The starting design is an antibody Fv that sits across helices and loops of its target, a DUF433 domain-containing protein.

Target: MPTLTDISTLIVSTPGTCGGRPRIANTRITVQYIVNEIKSGITPEEIIEDKPFLTIAGIYTALAYYYANKESLDIQFARYQEECQRLEAEYKTNY

Starting design: VH: QITLKESGPTLVKPTQTLTLTCTFSGFSLTTFPIVISWIRQPPGKALEWLASIGWRGKKFYNPSLKSRLTVTKDTSKNQVVLTMTNMDPVDTATYYCARADYPPFDYWGQGTLVTVSS VL: DIQMTQSPSSLSTSVGDRVTITCRASQDILIHIAWYQQKPGKAPKLLIYDASTLQSGVASRFSGSGSGTDFTFTISSLQPEDVATYFCQQYEDWPWTFGQGTKLEIK

Folding the sequences together gives this model.
Amino acid sequence: MPTLTDISTLIVSTPGTCGGRPRIANTRITVQYIVNEIKSGITPEEIIEDKPFLTIAGIYTALAYYYANKESLDIQFARYQEECQRLEAEYKTNY
Amino acid sequence: QITLKESGPTLVKPTQTLTLTCTFSGFSLTTFPIVISWIRQPPGKALEWLASIGWRGKKFYNPSLKSRLTVTKDTSKNQVVLTMTNMDPVDTATYYCARADYPPFDYWGQGTLVTVSS
Amino acid sequence: DIQMTQSPSSLSTSVGDRVTITCRASQDILIHIAWYQQKPGKAPKLLIYDASTLQSGVASRFSGSGSGTDFTFTISSLQPEDVATYFCQQYEDWPWTFGQGTKLEIK
């Protein structure tokens, strides 16, 4: 008998991997990446076409994870984006 | 039963254009998230990915060959067509079409040997 | 491009022996490697994907392991029907690339 997948295993966070941000298990694809693609009008089907190691289950679980934790993740993603912009500005100033 | 089959000429002269057709059954290219790919293998050498086309029609090409390749589909006929221009003897290879679903290339055609010589 | 370096290029061994084939990726590909079997005159057949996951319908004597850049494909006890060429393929990044293959023969 096939077993049912525990969908909580499809999203992981690992210190030192992708800045510890939640991601689809066994990929470098963060929940933030999926959310940004969807908000820009790209469909789950288009994402998989370009990244065939993804599954539709992983993508929809990433979306569900985001909406279940939206307030906290919106803050986390904004902080990450600000840090990336600050580091880029320091690089340009020093070089 | 899922099958793919390559068809087209087996002998092509240098500078001619090669056109190969992949005819498949047991699935439709409108079945999400299927991608059909063309891959070749010169005698005694590694497989080389050439081009892919997705169920929504997005096309992917090997950058080293992009100027010579065109991939198209006809979903009503369950066919994908590869066109490769300016053939050279170095392009002699077995040409495969293959399906990529979640694990990549889960089904392959038997391949067709294309020889490029005068 | 991610280069896949496969070894050995050929191997001759006896029925019942353990066979080991390796692939090294030039960049970290996580677990996104597949292994294929191709018998002469036949279509390639997917055996293993995601480094260690056995494709449905594939004999349990085939296995794979590894992550990152170093991967191993194993046949635990070679059978006569396993005479074929075996090759790896990465699907972490475009363009998809293949190892050059290992021709397996029986002494």

Every structure and binding effect described here is a computer prediction, not a measurement. HC and LC mark the antibody's heavy and light chains, each numbered sequentially.

The heavy chain covers an acidic helical stretch. HC Phe32 rests on target Glu45, Ile48 and Ile56, HC Trp55, Lys58 and Phe60 surround target Glu49, and HC Arg56 forms a salt bridge with target Glu46. The light chain meets the target loop from Asn26 to Arg28, while both chains reach the target segment around Pro52 and Phe53.

## Mutant 1: LC 28 and 92

Swapping LC Asp28 to Asn and LC Glu92 to Ile has a strongly negative predicted effect. Both acids form salt bridges with target Arg28 in the starting design, and neither replacement is charged. The mutant cannot be placed reliably, so the loss of charge pairing is an inferred cause.

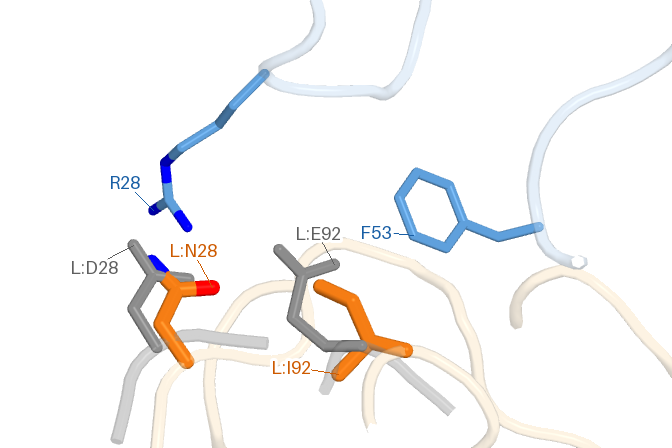
LC Asp28 to Asn and Glu92 to Ile, old side chains in gray and new in orange, with target Arg28 and Phe53 in blue. In every panel, a dashed line is a polar contact in that particular model; the text counts only contacts that most of the models share.

## Mutant 2: HC 60

For HC Phe60 to Ala, the predicted effect is negative. The ring in CDR-H2 lies against target Glu49, and a methyl group probably leaves that surface uncovered, although the mutant's placement is too uncertain to confirm this.

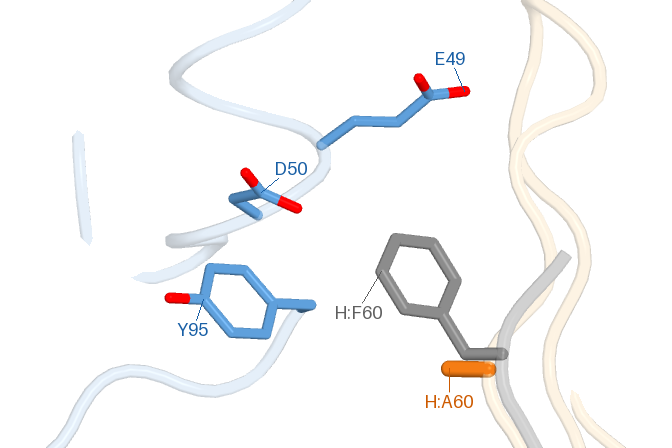
HC Phe60 to Ala, with target Glu49 and Asp50.

## Mutant 3: HC 32 and 58

HC Phe32 to Ile with HC Lys58 to Tyr comes out strongly negative in the prediction. No dependable complex emerges. Isoleucine may fail to span target Glu45, Ile48 and Ile56 as the ring does, and tyrosine removes a positive charge beside target Glu49. Either swap could be responsible.

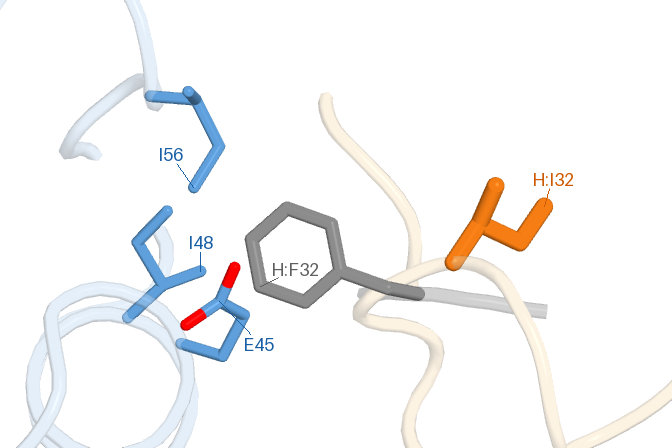
HC Phe32 to Ile, with target Glu45, Ile48 and Ile56.

## Mutant 4: HC 102

Changing HC Tyr102 to Leu is predicted to be roughly neutral. This CDR-H3 tyrosine lies along target Phe53, Leu54 and Thr55, whereas leucine settles on target Pro52. One packing arrangement seems to stand in for the other, suggesting the ring is dispensable. The starting design remains the working design.

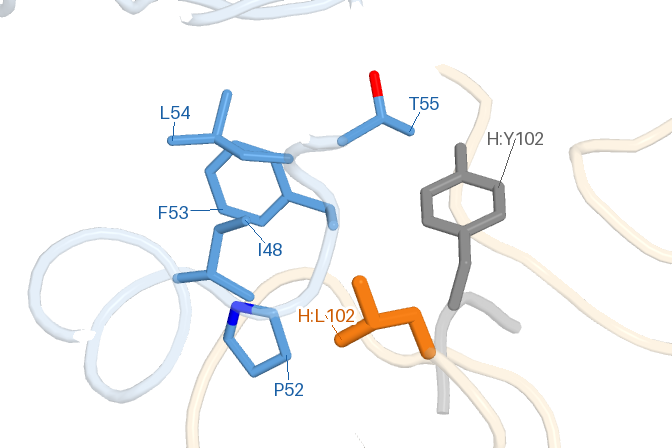
HC Tyr102 to Leu, with target Pro52, Phe53, Leu54 and Thr55.

## Mutant 5: HC 33 and 60

Together, HC Pro33 to Ile and HC Phe60 to Ile have a negative predicted effect. The proline makes no consistent target contact but may shape CDR-H1, and the second swap again takes the ring off target Glu49. With no trustworthy pose, the new contacts are unknown.

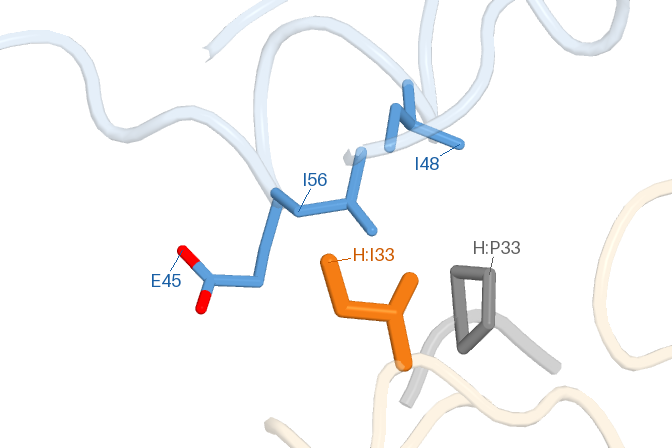
HC Pro33 to Ile, with target Glu45, Ile48 and Ile56.

## Mutant 6: LC 31

The predicted effect of LC Ile31 to His is strongly negative. This CDR-L1 isoleucine leans on target Asn26, and the mutant finds no convincing position on the target. A flat, polar ring may fit poorly where a branched aliphatic side chain sits.

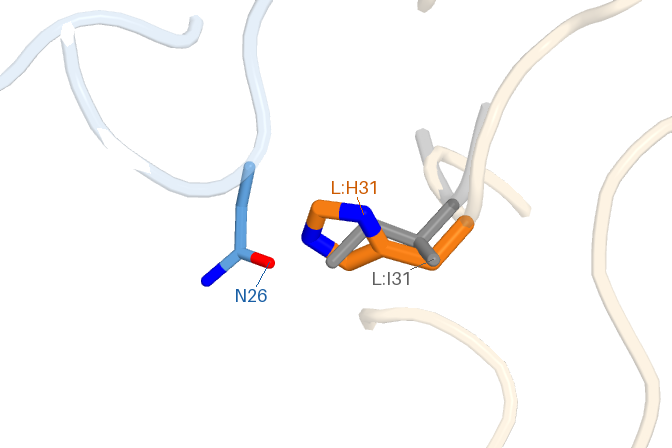
LC Ile31 to His, with target Asn26.

## Mutant 7: HC 58 and LC 91

Pairing HC Lys58 to Arg with LC Tyr91 to Asn gives a negative predicted effect. The lysine lies against target Glu49 and the tyrosine only grazes target Phe53. Since the charge is kept, arginine's bulkier tip or the missing aromatic ring may be at fault, but the modelled complex is too uncertain to say.

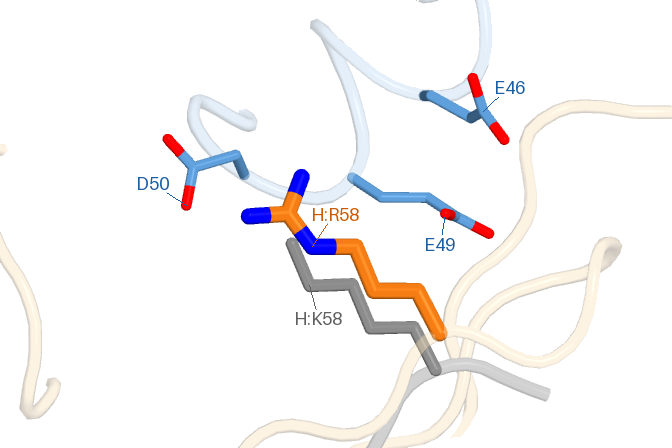
HC Lys58 to Arg, with target Glu46, Glu49 and Asp50.

## Mutant 8: HC 60 and 103

With HC Phe60 to Lys and HC Pro103 to Ala, the predicted effect is positive, and both swaps enter the working design. HC Lys60 trades the ring's contact with target Glu49 for a salt bridge to target Asp50, which suits this acidic surface and which neither alanine nor isoleucine could offer. HC Ala103 meets target Pro52, where the proline had no lasting contact. Next door, HC Tyr102 leaves target Phe53 and picks up target Ile48. This mutant alone cannot divide the credit.

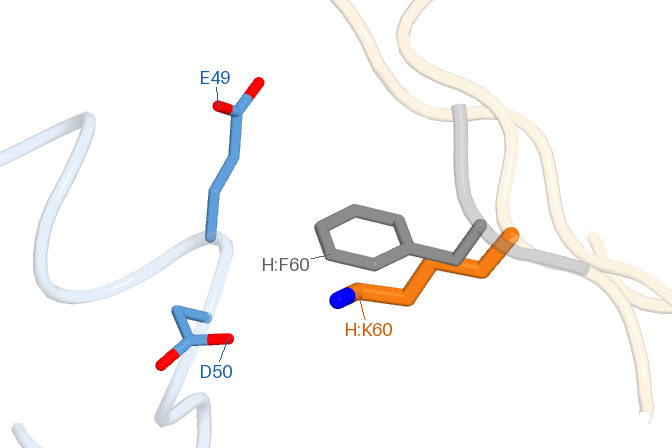
HC Phe60 to Lys, with target Glu49 and Asp50.

## Mutant 9: HC 59

HC Lys59 to Glu has a positive predicted effect and is carried forward. Neither side chain at this CDR-H2 position holds a steady contact with the target, so the contacts do not explain the gain.

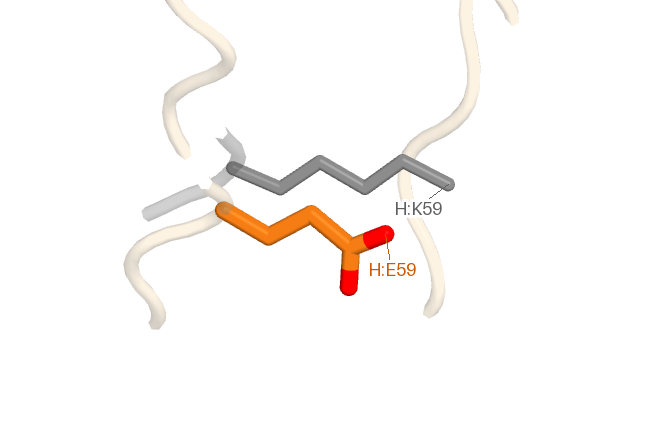
HC Lys59 to Glu, with no target residue near enough to draw.

## Mutant 10: HC 103

Returning HC Ala103 to Pro is negative in the prediction. In the working design, the alanine both touches target Pro52 and makes a backbone-to-backbone hydrogen bond with it. Proline, with its constrained backbone and no amide hydrogen, does neither. HC Trp55 gains a backbone hydrogen bond to target Glu49, but HC Arg56 loses a salt bridge to that residue and HC Tyr102 comes off target Ile48. This single swap shows the alanine contributing in its own right, and it stays.

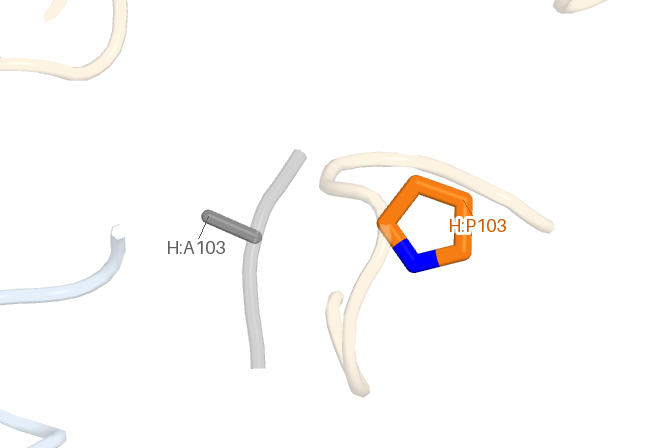
HC Ala103 to Pro, with the old binder laid onto the new pose and no target residue near enough to draw.

## Mutant 11: HC 33 and LC 92

HC Pro33 to Glu and LC Glu92 to Trp produce a large negative predicted effect. The first puts an acid near the target's acidic helix, where proline just brushes target Ile48. The second removes a salt-bridge partner of target Arg28. Both are plausible electrostatic costs, though there is no reliable pose in which to check them.

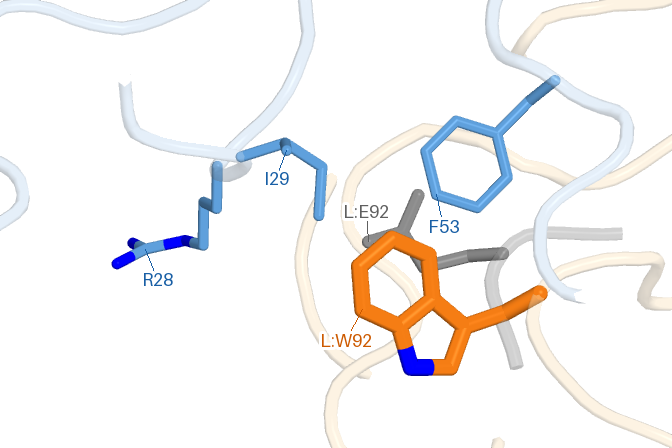
LC Glu92 to Trp, with target Arg28, Ile29 and Phe53.

## Mutant 12: HC 102 and LC 30

Swapping HC Tyr102 to Gly and LC Leu30 to Trp has a positive predicted effect, and the pair joins the working design. Leucine covers only target Thr27 and Arg28, while the broad indole also reaches target Thr17, Arg23 and Asn26. Glycine gives up the tyrosine's packing against target Ile48 and Leu54 and merely skims target Pro52. Elsewhere, LC Glu92 gains contact with target Phe53, and LC His32 loses its hydrogen bond to the backbone of target Asn26. The wider tryptophan footprint is an attractive explanation, but neither swap is tested alone.

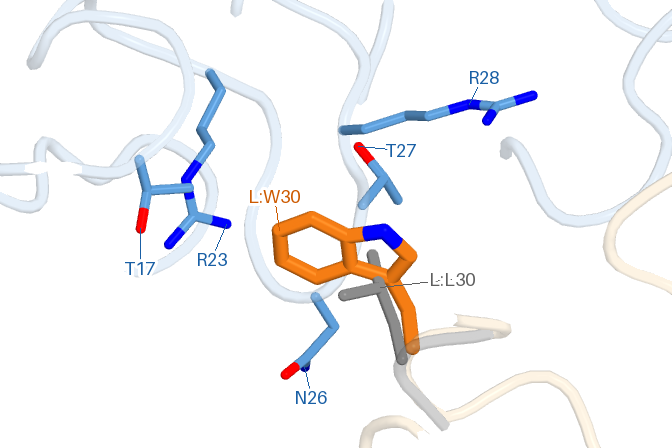
LC Leu30 to Trp, with target Thr17, Arg23, Asn26, Thr27 and Arg28.

## Mutant 13: LC 31

For LC Ile31 to Tyr, the prediction is strongly negative. Tyrosine still rests on target Asn26, as isoleucine does, so the contacts offer no clear reason. Taken with the histidine mutant, the result suggests that this position tolerates rings poorly.

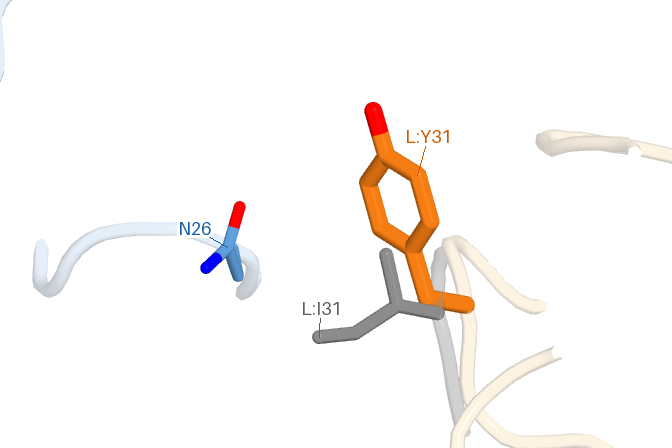
LC Ile31 to Tyr, with target Asn26.

## Mutant 14: LC 30 and 92

The combination of LC Trp30 to Glu and LC Glu92 to Phe has a negative predicted effect. LC Phe92 keeps contact with target Phe53 but cannot pair with target Arg28. That arginine instead takes salt bridges from LC Glu30 and Asp28, and LC Glu30 also hydrogen-bonds to its backbone.

However, the indole's contacts with target Thr17, Arg23 and Asn26 disappear, LC His32 leaves target Thr27, and HC Lys60 loses its bridge to target Asp50. The new polar contacts, including a hydrogen bond from HC Trp55 to target Glu45, apparently do not cover these losses.

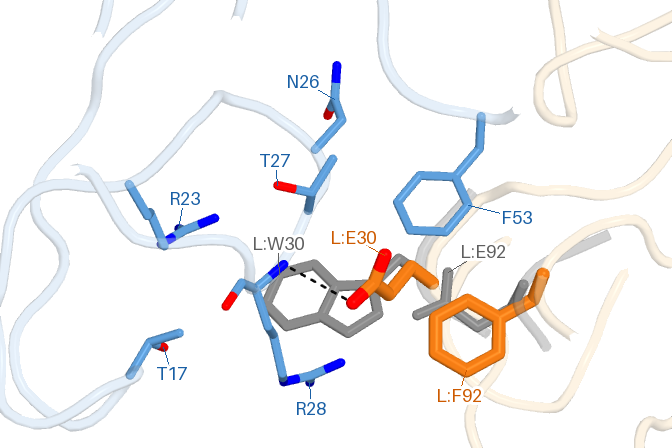
LC Trp30 to Glu and Glu92 to Phe, with target Thr17, Arg23, Asn26, Thr27, Arg28 and Phe53.

## Mutant 15: HC 56 and LC 94

HC Arg56 to His with LC Trp94 to Ile is predicted to be strongly negative. Histidine lies against target Glu45, Glu46 and Glu49 but lacks arginine's salt bridges to the latter two. CDR-H2 gains backbone hydrogen bonds to target Glu49, while HC Trp55 and Lys58 lose their packing on the helix. In CDR-L3, tryptophan covers target Pro52 and hydrogen-bonds to the backbone of target Asp50, and isoleucine keeps neither contact. Both swaps may contribute.

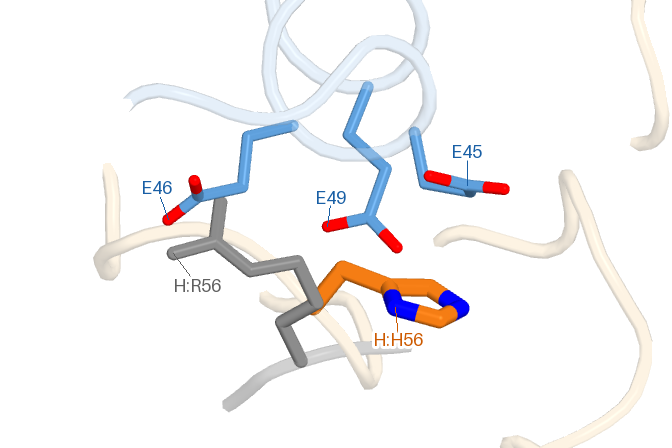
HC Arg56 to His, with the old binder laid onto the new pose, beside target Glu45, Glu46 and Glu49.

## Mutant 16: HC 56

On its own, HC Arg56 to Glu has a large negative predicted effect. The salt bridges to target Glu46 and Glu49 give way to a carboxylate close to both acids, most likely turning attraction into repulsion.

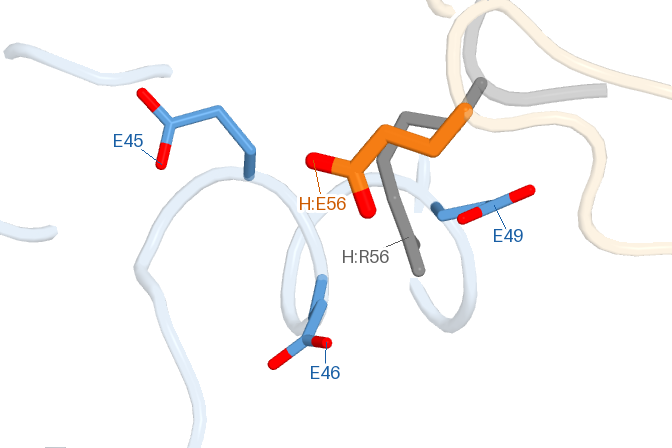
HC Arg56 to Glu, with target Glu45, Glu46 and Glu49.

## What the predictions favor

The best design is mutant 12, which carries HC Lys59 to Glu, Phe60 to Lys, Tyr102 to Gly and Pro103 to Ala, along with LC Leu30 to Trp. Its predicted binding is far better than that of the starting design, and its interface is modelled with moderate confidence.

Final design: VH: QITLKESGPTLVKPTQTLTLTCTFSGFSLTTFPIVISWIRQPPGKALEWLASIGWRGKEKYNPSLKSRLTVTKDTSKNQVVLTMTNMDPVDTATYYCARADGAPFDYWGQGTLVTVSS VL: DIQMTQSPSSLSTSVGDRVTITCRASQDIWIHIAWYQQKPGKAPKLLIYDASTLQSGVASRFSGSGSGTDFTFTISSLQPEDVATYFCQQYEDWPWTFGQGTKLEIK

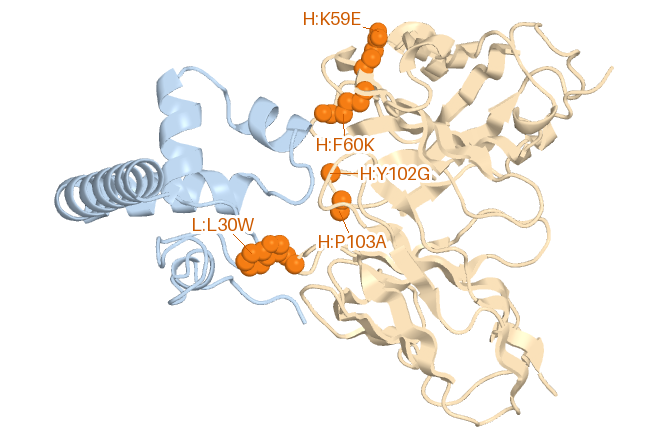
The whole final complex, with the target in pale blue, the binder in pale orange and the side chains that differ from the start as orange spheres.

Opposite target Glu46, Glu49 and Asp50, the predictions favor long, positively charged side chains. The evidence is clearest for HC Arg56, with HC Lys58 and Lys60 alongside it and the rings of HC Phe32 and Trp55 covering the helix. The preference is local, since HC 59, which makes no steady contact, does better as glutamate than as lysine.

Around target Pro52 and Phe53, they favor alanine over proline at HC 103, while HC 102 can do without a ring. LC Tyr91, Trp94 and Trp96 supply aromatic packing here, though none is tested singly. At the target loop from Asn26 to Arg28, the favored arrangement is a broad tryptophan at LC 30, an aliphatic isoleucine at LC 31 and an acid at LC 92 to pair with the arginine.

The predictions argue most directly against an acid at HC 56, histidine or tyrosine at LC 31, alanine at HC 60 and proline at HC 103. Replacing HC Phe32, HC Pro33 or LC Glu92 also looks risky, although that evidence comes only from paired swaps.